The target is an MGMT family protein from Thermoprotei: MAEIIYALVQLIPLGFVTTYGEIAKVLGLSPRYVGKVLSTNRKPIVIPCHRVIMSNRDIGSYTINERKSRYFKRRLLELENVKFTSKGKVSKECIIKLFDVFGG

The starting binder is a nanobody: QVQLAETGGGLVQPGGARTLSCAASESLSSLILMGWYRQAPGKPRELVAEIFFDGHTQYGDSLKGRFTISRDNAANTVNLQMNNLAPEDTALYYCNALALRGLSFYDYWGQGTQVTVSS

The predicted pose of the binder on its target:
Amino acid sequence: MAEIIYALVQLIPLGFVTTYGEIAKVLGLSPRYVGKVLSTNRKPIVIPCHRVIMSNRDIGSYTINERKSRYFKRRLLELENVKFTSKGKVSKECIIKLFDVFGG
Amino acid sequence: QVQLAETGGGLVQPGGARTLSCAASESLSSLILMGWYRQAPGKPRELVAEIFFDGHTQYGDSLKGRFTISRDNAANTVNLQMNNLAPEDTALYYCNALALRGLSFYDYWGQGTQVTVSS
Repeated sequence: MAEIIYALVQLIPLGFVTTYGEIAKVLGLSPRYVGKVLSTNRKPIVIPCHRVIMSNRDIGSYTINERKSRYFKRRLLELENVKFTSKGKVSKECIIKLFDVFGG
Repeated sequence: QVQLAETGGGLVQPGGARTLSCAASESLSSLILMGWYRQAPGKPRELVAEIFFDGHTQYGDSLKGRFTISRDNAANTVNLQMNNLAPEDTALYYCNALALRGLSFYDYWGQGTQVTVSS
């Protein structure tokens, strides 16, 4: 199950993000379970879990080698040219709705 | 493989100050961050301070602004200034670095340097 989540995350192109809810919908899982699986990711360059955010467009938590850092996640997204609003939310134009692509 | 060497530990009187230094075996330009953790006997390791490649710093909650982290890119060192030390600061202090190697992030750790605050 974790490897299917990782495979789907690898389809998110540079400069874009999706949400835990979108992945969960595509796979028939809970968003909480998706988040737990992504927090154990040991290969974050290959499996870009930093491109998975909350449904309210908040970037959420980011874990790397059991270290939590929202700051690092924000910086990775900025380096990839993901756009943010003045409220610190990811701009809607950068969000891919995976369920619309694969669910429908 | 990054090797980290801590210096500056030892015995300190309460209220005293001490600077820890960590030398990296390679240029800091390939490192995402460097920092300090500490561990007292029987307790979990806790973050003391870390500094990112862009100069952003973060500190552990228990330290209340008494500690300051800085880096010297030319010397490939990261320094921890510790002020107003108390017996609860007694611990083994570990230098840490996070590096990107190929497609993975790796944590590197020093062997640690002991700081002991006696009454």

Residues are numbered sequentially along each chain, not by an antibody scheme. The target's site comprises a loop from Arg42 to Val46, a stretch of strand and loop including Ile64, Asn65, Arg67 and Ser69, and a helix bearing Tyr71, Phe72, Arg75 and Leu79. The binder's CDR2 faces the helix, while CDR3 reaches the loop and strands. All structures and binding effects here come from computation rather than experiment.

What happens when the binder's Phe52, which rests against the target's Tyr71 and Phe72, changes to Ala? Predicted binding is reduced, and the variant cannot be placed reliably on the target. A methyl group probably leaves empty the space the ring filled in this aromatic cluster. The starting sequence remains the working design.

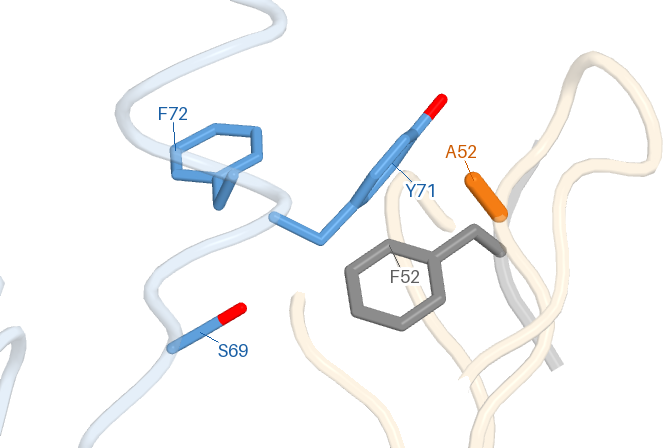
Phe52 to Ala beside the target's Ser69, Tyr71 and Phe72, with the old side chain gray, the new one orange and target residues blue. Each close-up shows one of several predicted models, with close polar atoms joined by dashes; only those that persist from model to model count as bonds in the text.

How does Phe52 to Ile fare against the same two target rings? This replacement is expected to reduce affinity and is dropped. No dependable binding geometry emerges. Isoleucine is hydrophobic but branched, so a flat ring may matter here as well as a nonpolar surface.

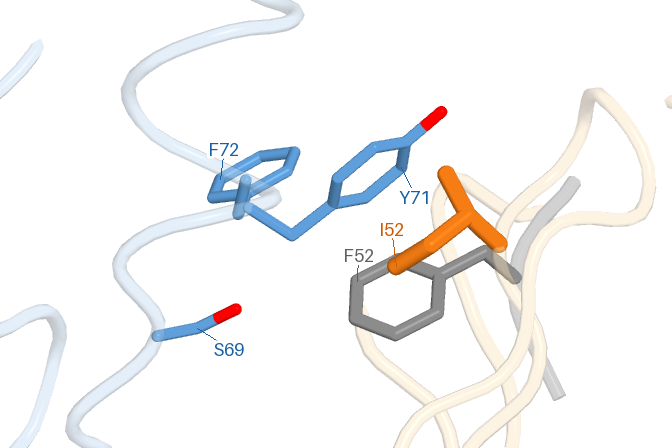
Phe52 to Ile near the target's Ser69, Tyr71 and Phe72.

What about Phe52 to His, together with His56 to Leu and Tyr106 to Arg? Like Phe52, the binder's His56 lies against the target's Tyr71, while its Tyr106 only grazes Asn65. Predicted binding is reduced, so none is kept. The new contacts are uncertain. A smaller, more polar ring at 52 may suit the cluster poorly, but any of the three could be responsible.

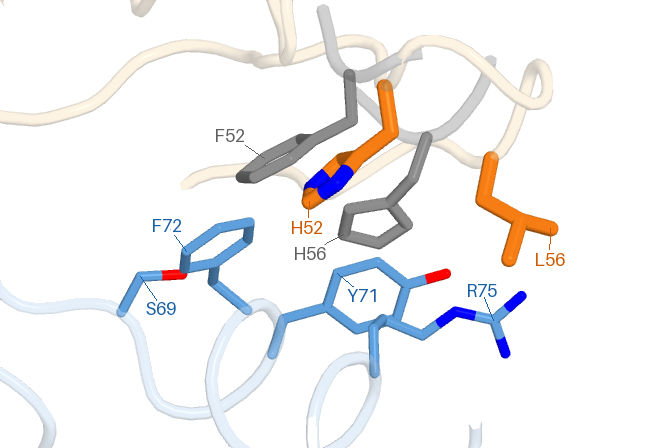
Phe52 to His and His56 to Leu, with the target's Ser69, Tyr71, Phe72 and Arg75.

And Phe52 to Tyr, still opposite the target's Tyr71 and Phe72? Predicted binding is improved, and Tyr52 enters the working design. It retains both ring contacts and adds a hydrogen bond to the target's Ser69. The likely advantage is that tyrosine preserves the aromatic shape while offering a hydroxyl to a polar neighbor.

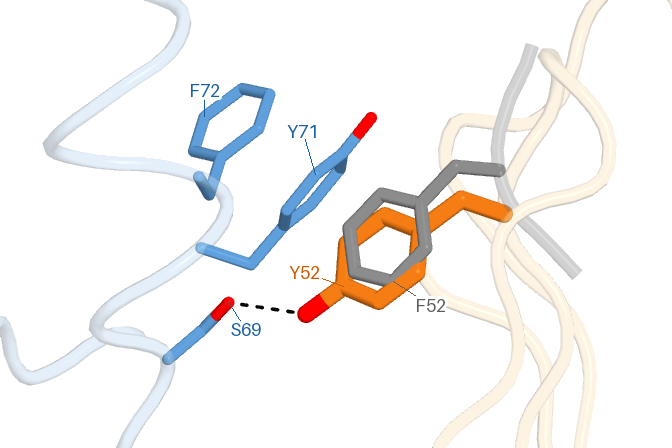
Phe52 to Tyr among the target's Ser69, Tyr71 and Phe72.

What follows from Gln58 to Asn, Leu98 to Arg and Leu103 to Thr? The binder's Gln58 brushes the target's Tyr71, Leu98 meets Ile64 and Arg67, and Leu103 meets Ile45 and Val46. The combination is expected to reduce affinity and is set aside. Its placement is unresolved, but Arg98 is a plausible culprit, putting positive charge beside a hydrophobic residue and another arginine.

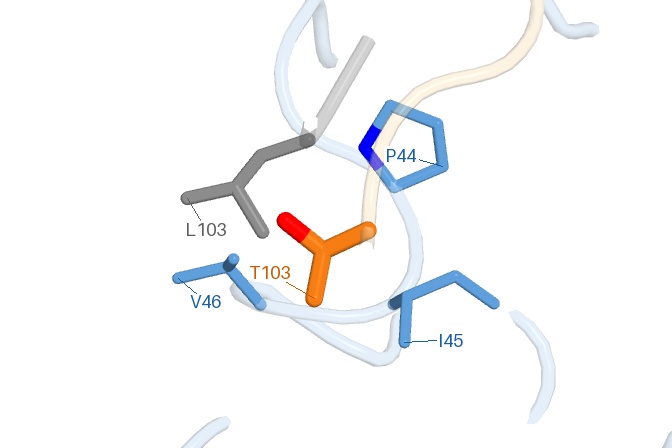
Leu103 to Thr by the target's Pro44, Ile45 and Val46.

Suppose Gln58 to Asn and Leu103 to Thr come instead with Leu100 to Ile, where the binder's leucine touches the target's Ile45? Predicted binding is improved, and all three are carried forward. Ile100 keeps that contact, and Asn58 has no consistent partner. Thr103 lies against the target's Lys43 and Val46 and makes a backbone-to-backbone hydrogen bond with Ile45, which may help anchor CDR3. This round cannot divide the credit, though it strengthens the suspicion of Arg98.

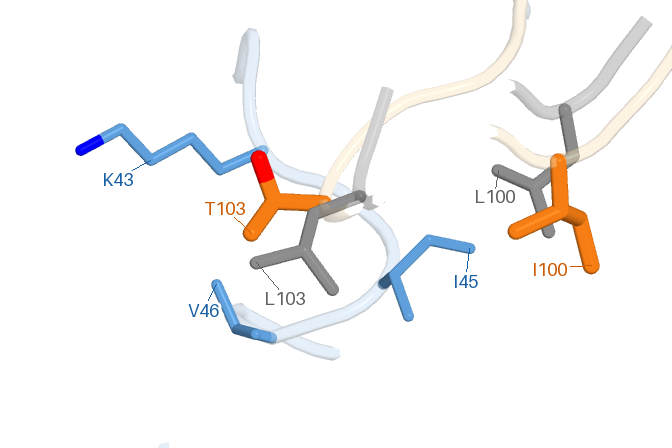
Leu103 to Thr and Leu100 to Ile, with the target's Lys43, Ile45 and Val46.

What do Phe53 to Tyr and Asp107 to Tyr do? The binder's Phe53 skims the target's Phe72 and Arg75, whereas Asp107 forms a hydrogen bond with Asn65 and a salt bridge with Arg67. Predicted binding is greatly reduced, and both are discarded. The model finds no trustworthy arrangement. Losing the charge that pairs with Arg67 is the likelier cause, although it is not tested alone.

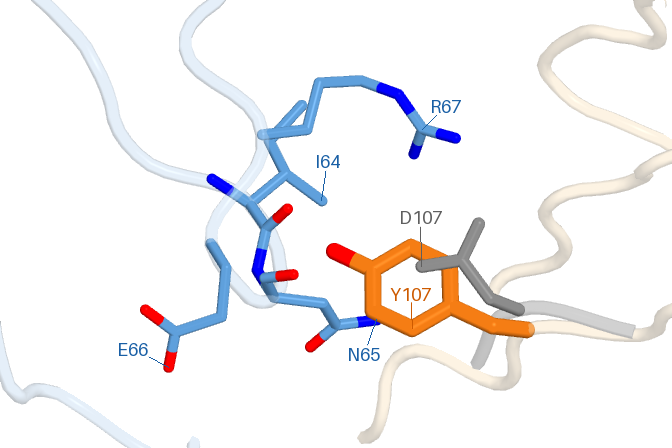
Asp107 to Tyr, laid onto the earlier pose, near the target's Ile64, Asn65, Glu66 and Arg67.

What is the effect of Tyr52 to Phe with Ile100 to Leu? Both restore starting residues, at positions where the binder meets the target's Ser69, Tyr71 and Phe72, and its Ile45, respectively. The pair is expected to reduce affinity sharply, so Tyr52 and Ile100 stay. No clear pose results. Phenylalanine cannot make the hydroxyl bond to Ser69, and the different branching at 100 may add to the loss.

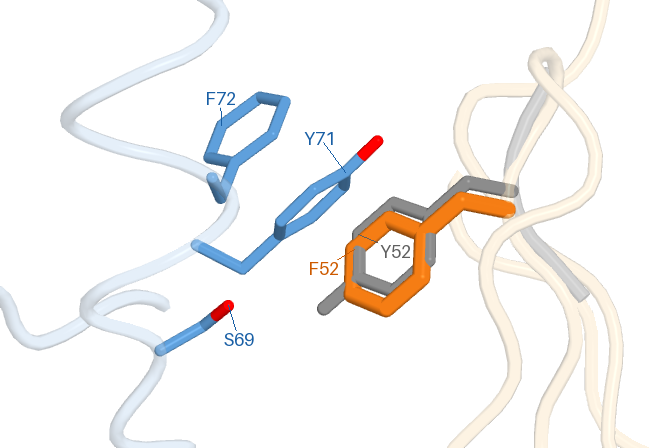
Tyr52 to Phe facing the target's Ser69, Tyr71 and Phe72.

How do His56 to Arg, Phe105 to Asn and Asp107 to Asn act together? The binder's His56 touches the target's Tyr71, Asp107 pairs with Asn65 and Arg67, and Phe105 nestles among Pro44, Ile45, Ile64 and Phe72. Predicted binding is strongly reduced, and the set is dropped. The complex is too uncertain to describe. Removing both a large hydrophobic ring and a salt-bridging charge could explain this, leaving Arg56 unjudged.

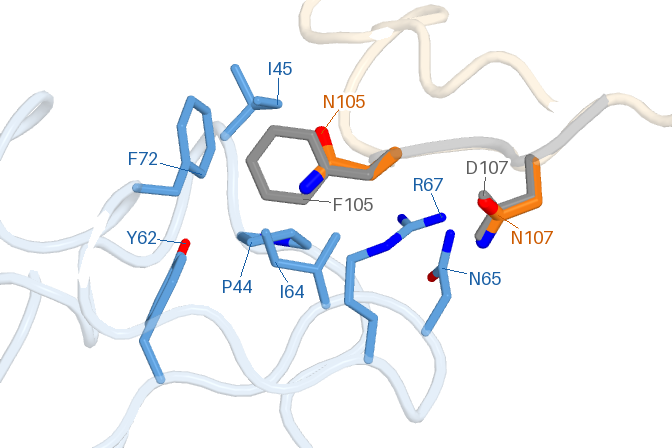
Phe105 to Asn and Asp107 to Asn, laid onto the earlier pose, with the target's Pro44, Ile45, Tyr62, Ile64, Asn65, Arg67 and Phe72.

What of Ile100 to Thr and Phe105 to Leu, two binder positions that share the target's Ile45, with Phe105 also reaching Pro44, Ile64 and Phe72? A large reduction in affinity is expected, and neither is retained. The variant has no convincing placement. Both replacements shrink the nonpolar surface, and leucine may be unable to span the pocket as a ring does.

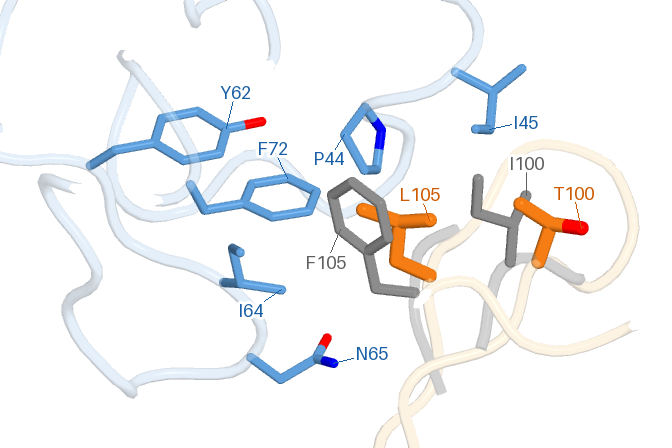
Phe105 to Leu and Ile100 to Thr, with the target's Pro44, Ile45, Tyr62, Ile64, Asn65 and Phe72.

What happens with Asp54 to Ser, where the binder's aspartate makes a hydrogen bond to the target's Tyr71 and a salt bridge to Arg75? Predicted binding is greatly reduced, so Asp54 stays. Although the variant's contacts cannot be read, this single replacement points to the carboxylate: serine can form hydrogen bonds, but is shorter and offers Arg75 no opposite charge.

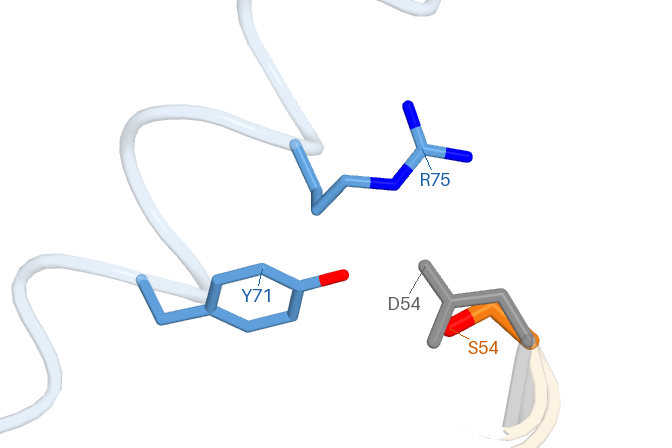
Asp54 to Ser, laid onto the earlier pose, beside the target's Tyr71 and Arg75.

How does His56 to Lys turn out, given that the binder's histidine leans on the target's Tyr71? It is expected to enhance affinity and joins the working design. Lys56 lies along the target's Arg75, and the interface shifts. The binder's Leu33 gains contact with Phe72, Tyr52 with Arg75, and Phe53 with Leu79. Hydrogen bonds disappear between its Tyr52 and Ser69, Asp54 and Tyr71, and Asn96 and Arg67. Since lysine and arginine share a charge, the benefit probably comes from closer packing along the helix. The Ser69 bond is apparently dispensable in this arrangement.

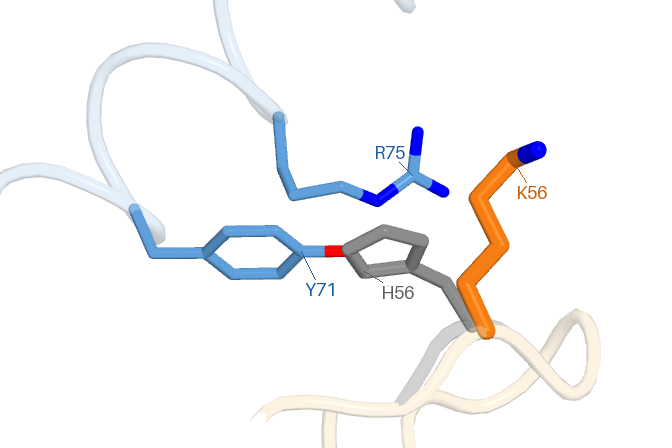
His56 to Lys, with the old binder laid onto the new pose, near the target's Tyr71 and Arg75.

What about Tyr52 to Lys, now that this binder ring contacts the target's Tyr71, Phe72 and Arg75? Predicted binding is severely reduced, and Tyr52 remains. No credible pose is found. A flexible, charged chain presumably cannot replace the ring and may repel Arg75, consistent with the preference for an aromatic here.

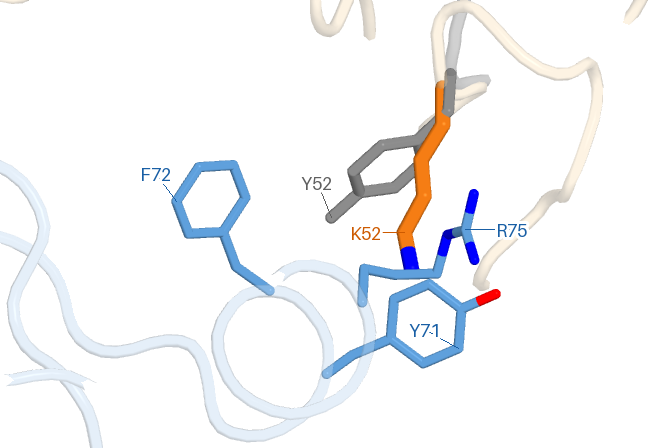
Tyr52 to Lys, laid onto the earlier pose, with the target's Tyr71, Phe72 and Arg75.

What comes of Asp54 to Asn, Leu98 to Thr and Asp107 to His? The binder's aspartates pair with the target's Arg75 and Arg67 respectively, Asp107 also bonds to Asn65, and Leu98 touches Ile64 and Phe72. These replacements are expected to reduce affinity greatly and are not adopted. The binding mode is undetermined. Both acidic anchors and some hydrophobic bulk go at once, so their shares cannot be separated.

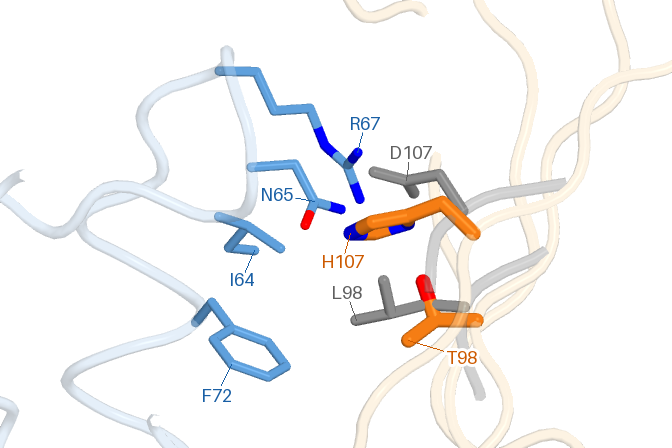
Asp107 to His and Leu98 to Thr, laid onto the earlier pose, with the target's Ile64, Asn65, Arg67 and Phe72.

How do Asn58 to Val, Ile100 to Val and Gly102 to Phe compare? The binder's Asn58 now touches the target's Tyr71, Ile100 rests on Ile45, and Gly102 just reaches Ile45. Predicted binding is much reduced, leaving the working design as it is. The new side chains keep the same partners. The binder's Thr57 loses a backbone hydrogen bond to Tyr71, while Asn96 regains its bond to Arg67. These small changes do not explain so large a loss, though replacing glycine might strain CDR3.

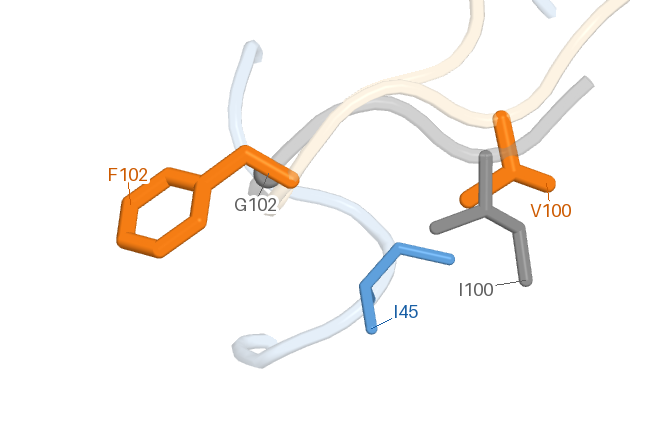
Ile100 to Val and Gly102 to Phe around the target's Ile45.

What does Thr103 to Leu do alone, where the binder's threonine meets the target's Lys43 and Val46 and bonds through its backbone to Ile45? Predicted binding is reduced, so Thr103 is kept. Leucine preserves all those contacts. Elsewhere, the binder's Leu33 leaves Phe72, Leu98 moves from Ile64 to Arg67, and Glu50 and Asn96 replace Tyr37 as polar partners of Arg67. Threonine's advantage may therefore be indirect, in how the loop seats the binder.

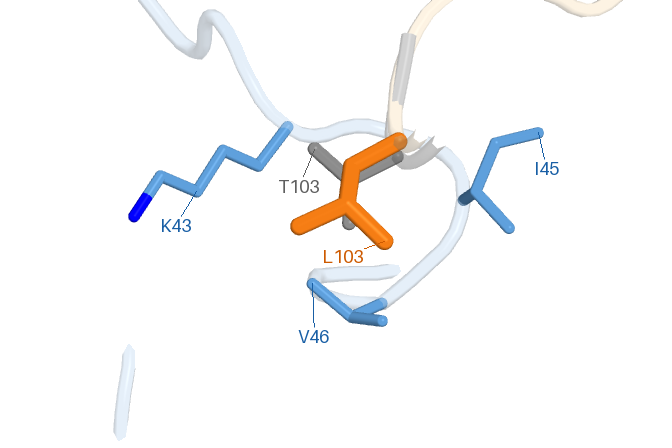
Thr103 to Leu against the target's Lys43, Ile45 and Val46.

And Asn58 to Asp with Thr103 to Tyr, at the binder's contacts with the target's Tyr71 and its Lys43 to Val46 loop, respectively? Affinity is expected to be sharply reduced, and both are dropped. Local contacts persist and the binder's Asn96 bonds to Arg67, but its Thr57 loses the Tyr71 bond and Leu98 leaves Ile64. The latter also happens with Leu103, suggesting that bulk at 103 unsettles CDR3, though Asp58 may contribute.

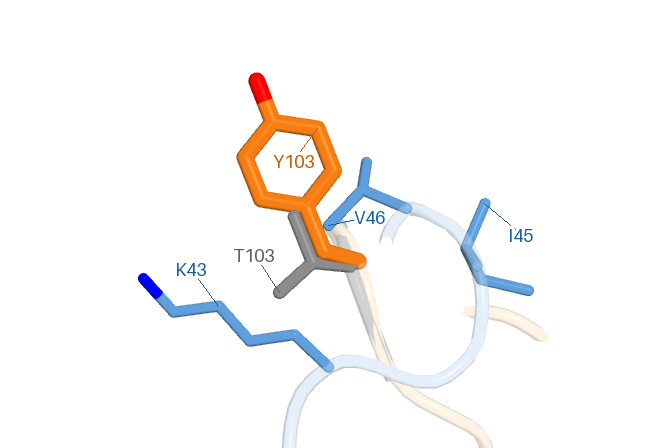
Thr103 to Tyr alongside the target's Lys43, Ile45 and Val46.

What results from Phe105 to Tyr with Tyr106 to Val? The binder's Phe105 sits among the target's Pro44, Ile45, Tyr62, Ile64 and Phe72, while Tyr106 only brushes Asn65. Predicted binding is improved, and both are carried forward. Tyr105 keeps those partners except Tyr62 and makes a backbone hydrogen bond to Asn65, as Phe105 did in the starting design. Val106 remains peripheral. The ring may sit more favorably, but its hydroxyl has no evident partner, and neither replacement can be credited alone.

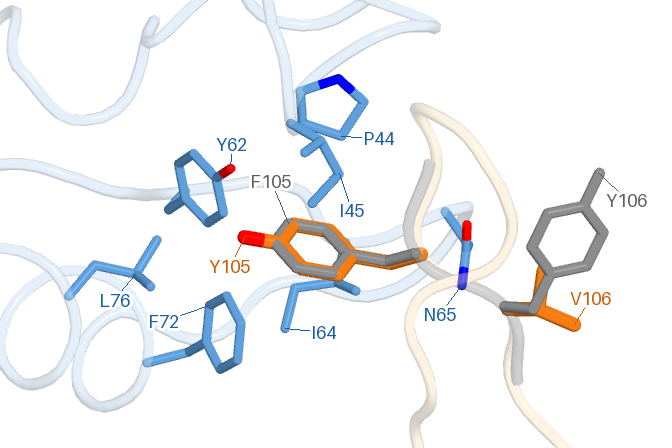
Phe105 to Tyr and Tyr106 to Val, with the target's Pro44, Ile45, Tyr62, Ile64, Asn65, Phe72 and Leu76.

That round gives the best design overall, carrying Tyr52, Lys56, Asn58, Ile100, Thr103, Tyr105 and Val106. Its predicted binding is greatly improved over the start, with moderate confidence in the modelled interface.

Its sequence is: QVQLAETGGGLVQPGGARTLSCAASESLSSLILMGWYRQAPGKPRELVAEIYFDGKTNYGDSLKGRFTISRDNAANTVNLQMNNLAPEDTALYYCNALAIRGTSYVDYWGQGTQVTVSS

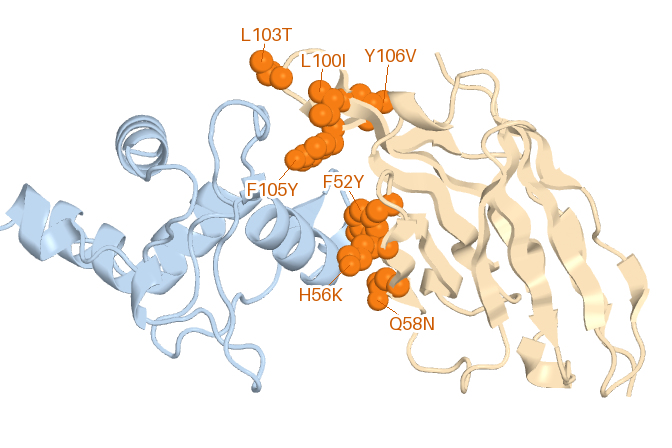
The final complex, with the target pale blue, the binder pale orange and side chains that differ from the start as orange spheres.

Against this target, the predictions favor two aromatic anchors, each accompanied by an acid. In the binder's CDR2, Tyr52 covers the target's Tyr71, Phe72 and Arg75, Asp54 pairs with Arg75, and Lys56 lies alongside it. In CDR3, a ring at 105 fills the pocket of Pro44, Ile45, Ile64 and Phe72, while Asp107 engages Asn65 and Arg67. Hydrophobic Leu98 and Ile100 support that ring, and compact Thr103 suits the target's loop. The evidence is most direct at 52, 54, 56 and 103, which are each changed alone. The predictions disfavor small, aliphatic or charged residues at 52, serine in place of Asp54, and bulk at 103. More tentatively, they argue against losing the charge at 107 or the ring at 105, and against polar side chains at 98 or 100.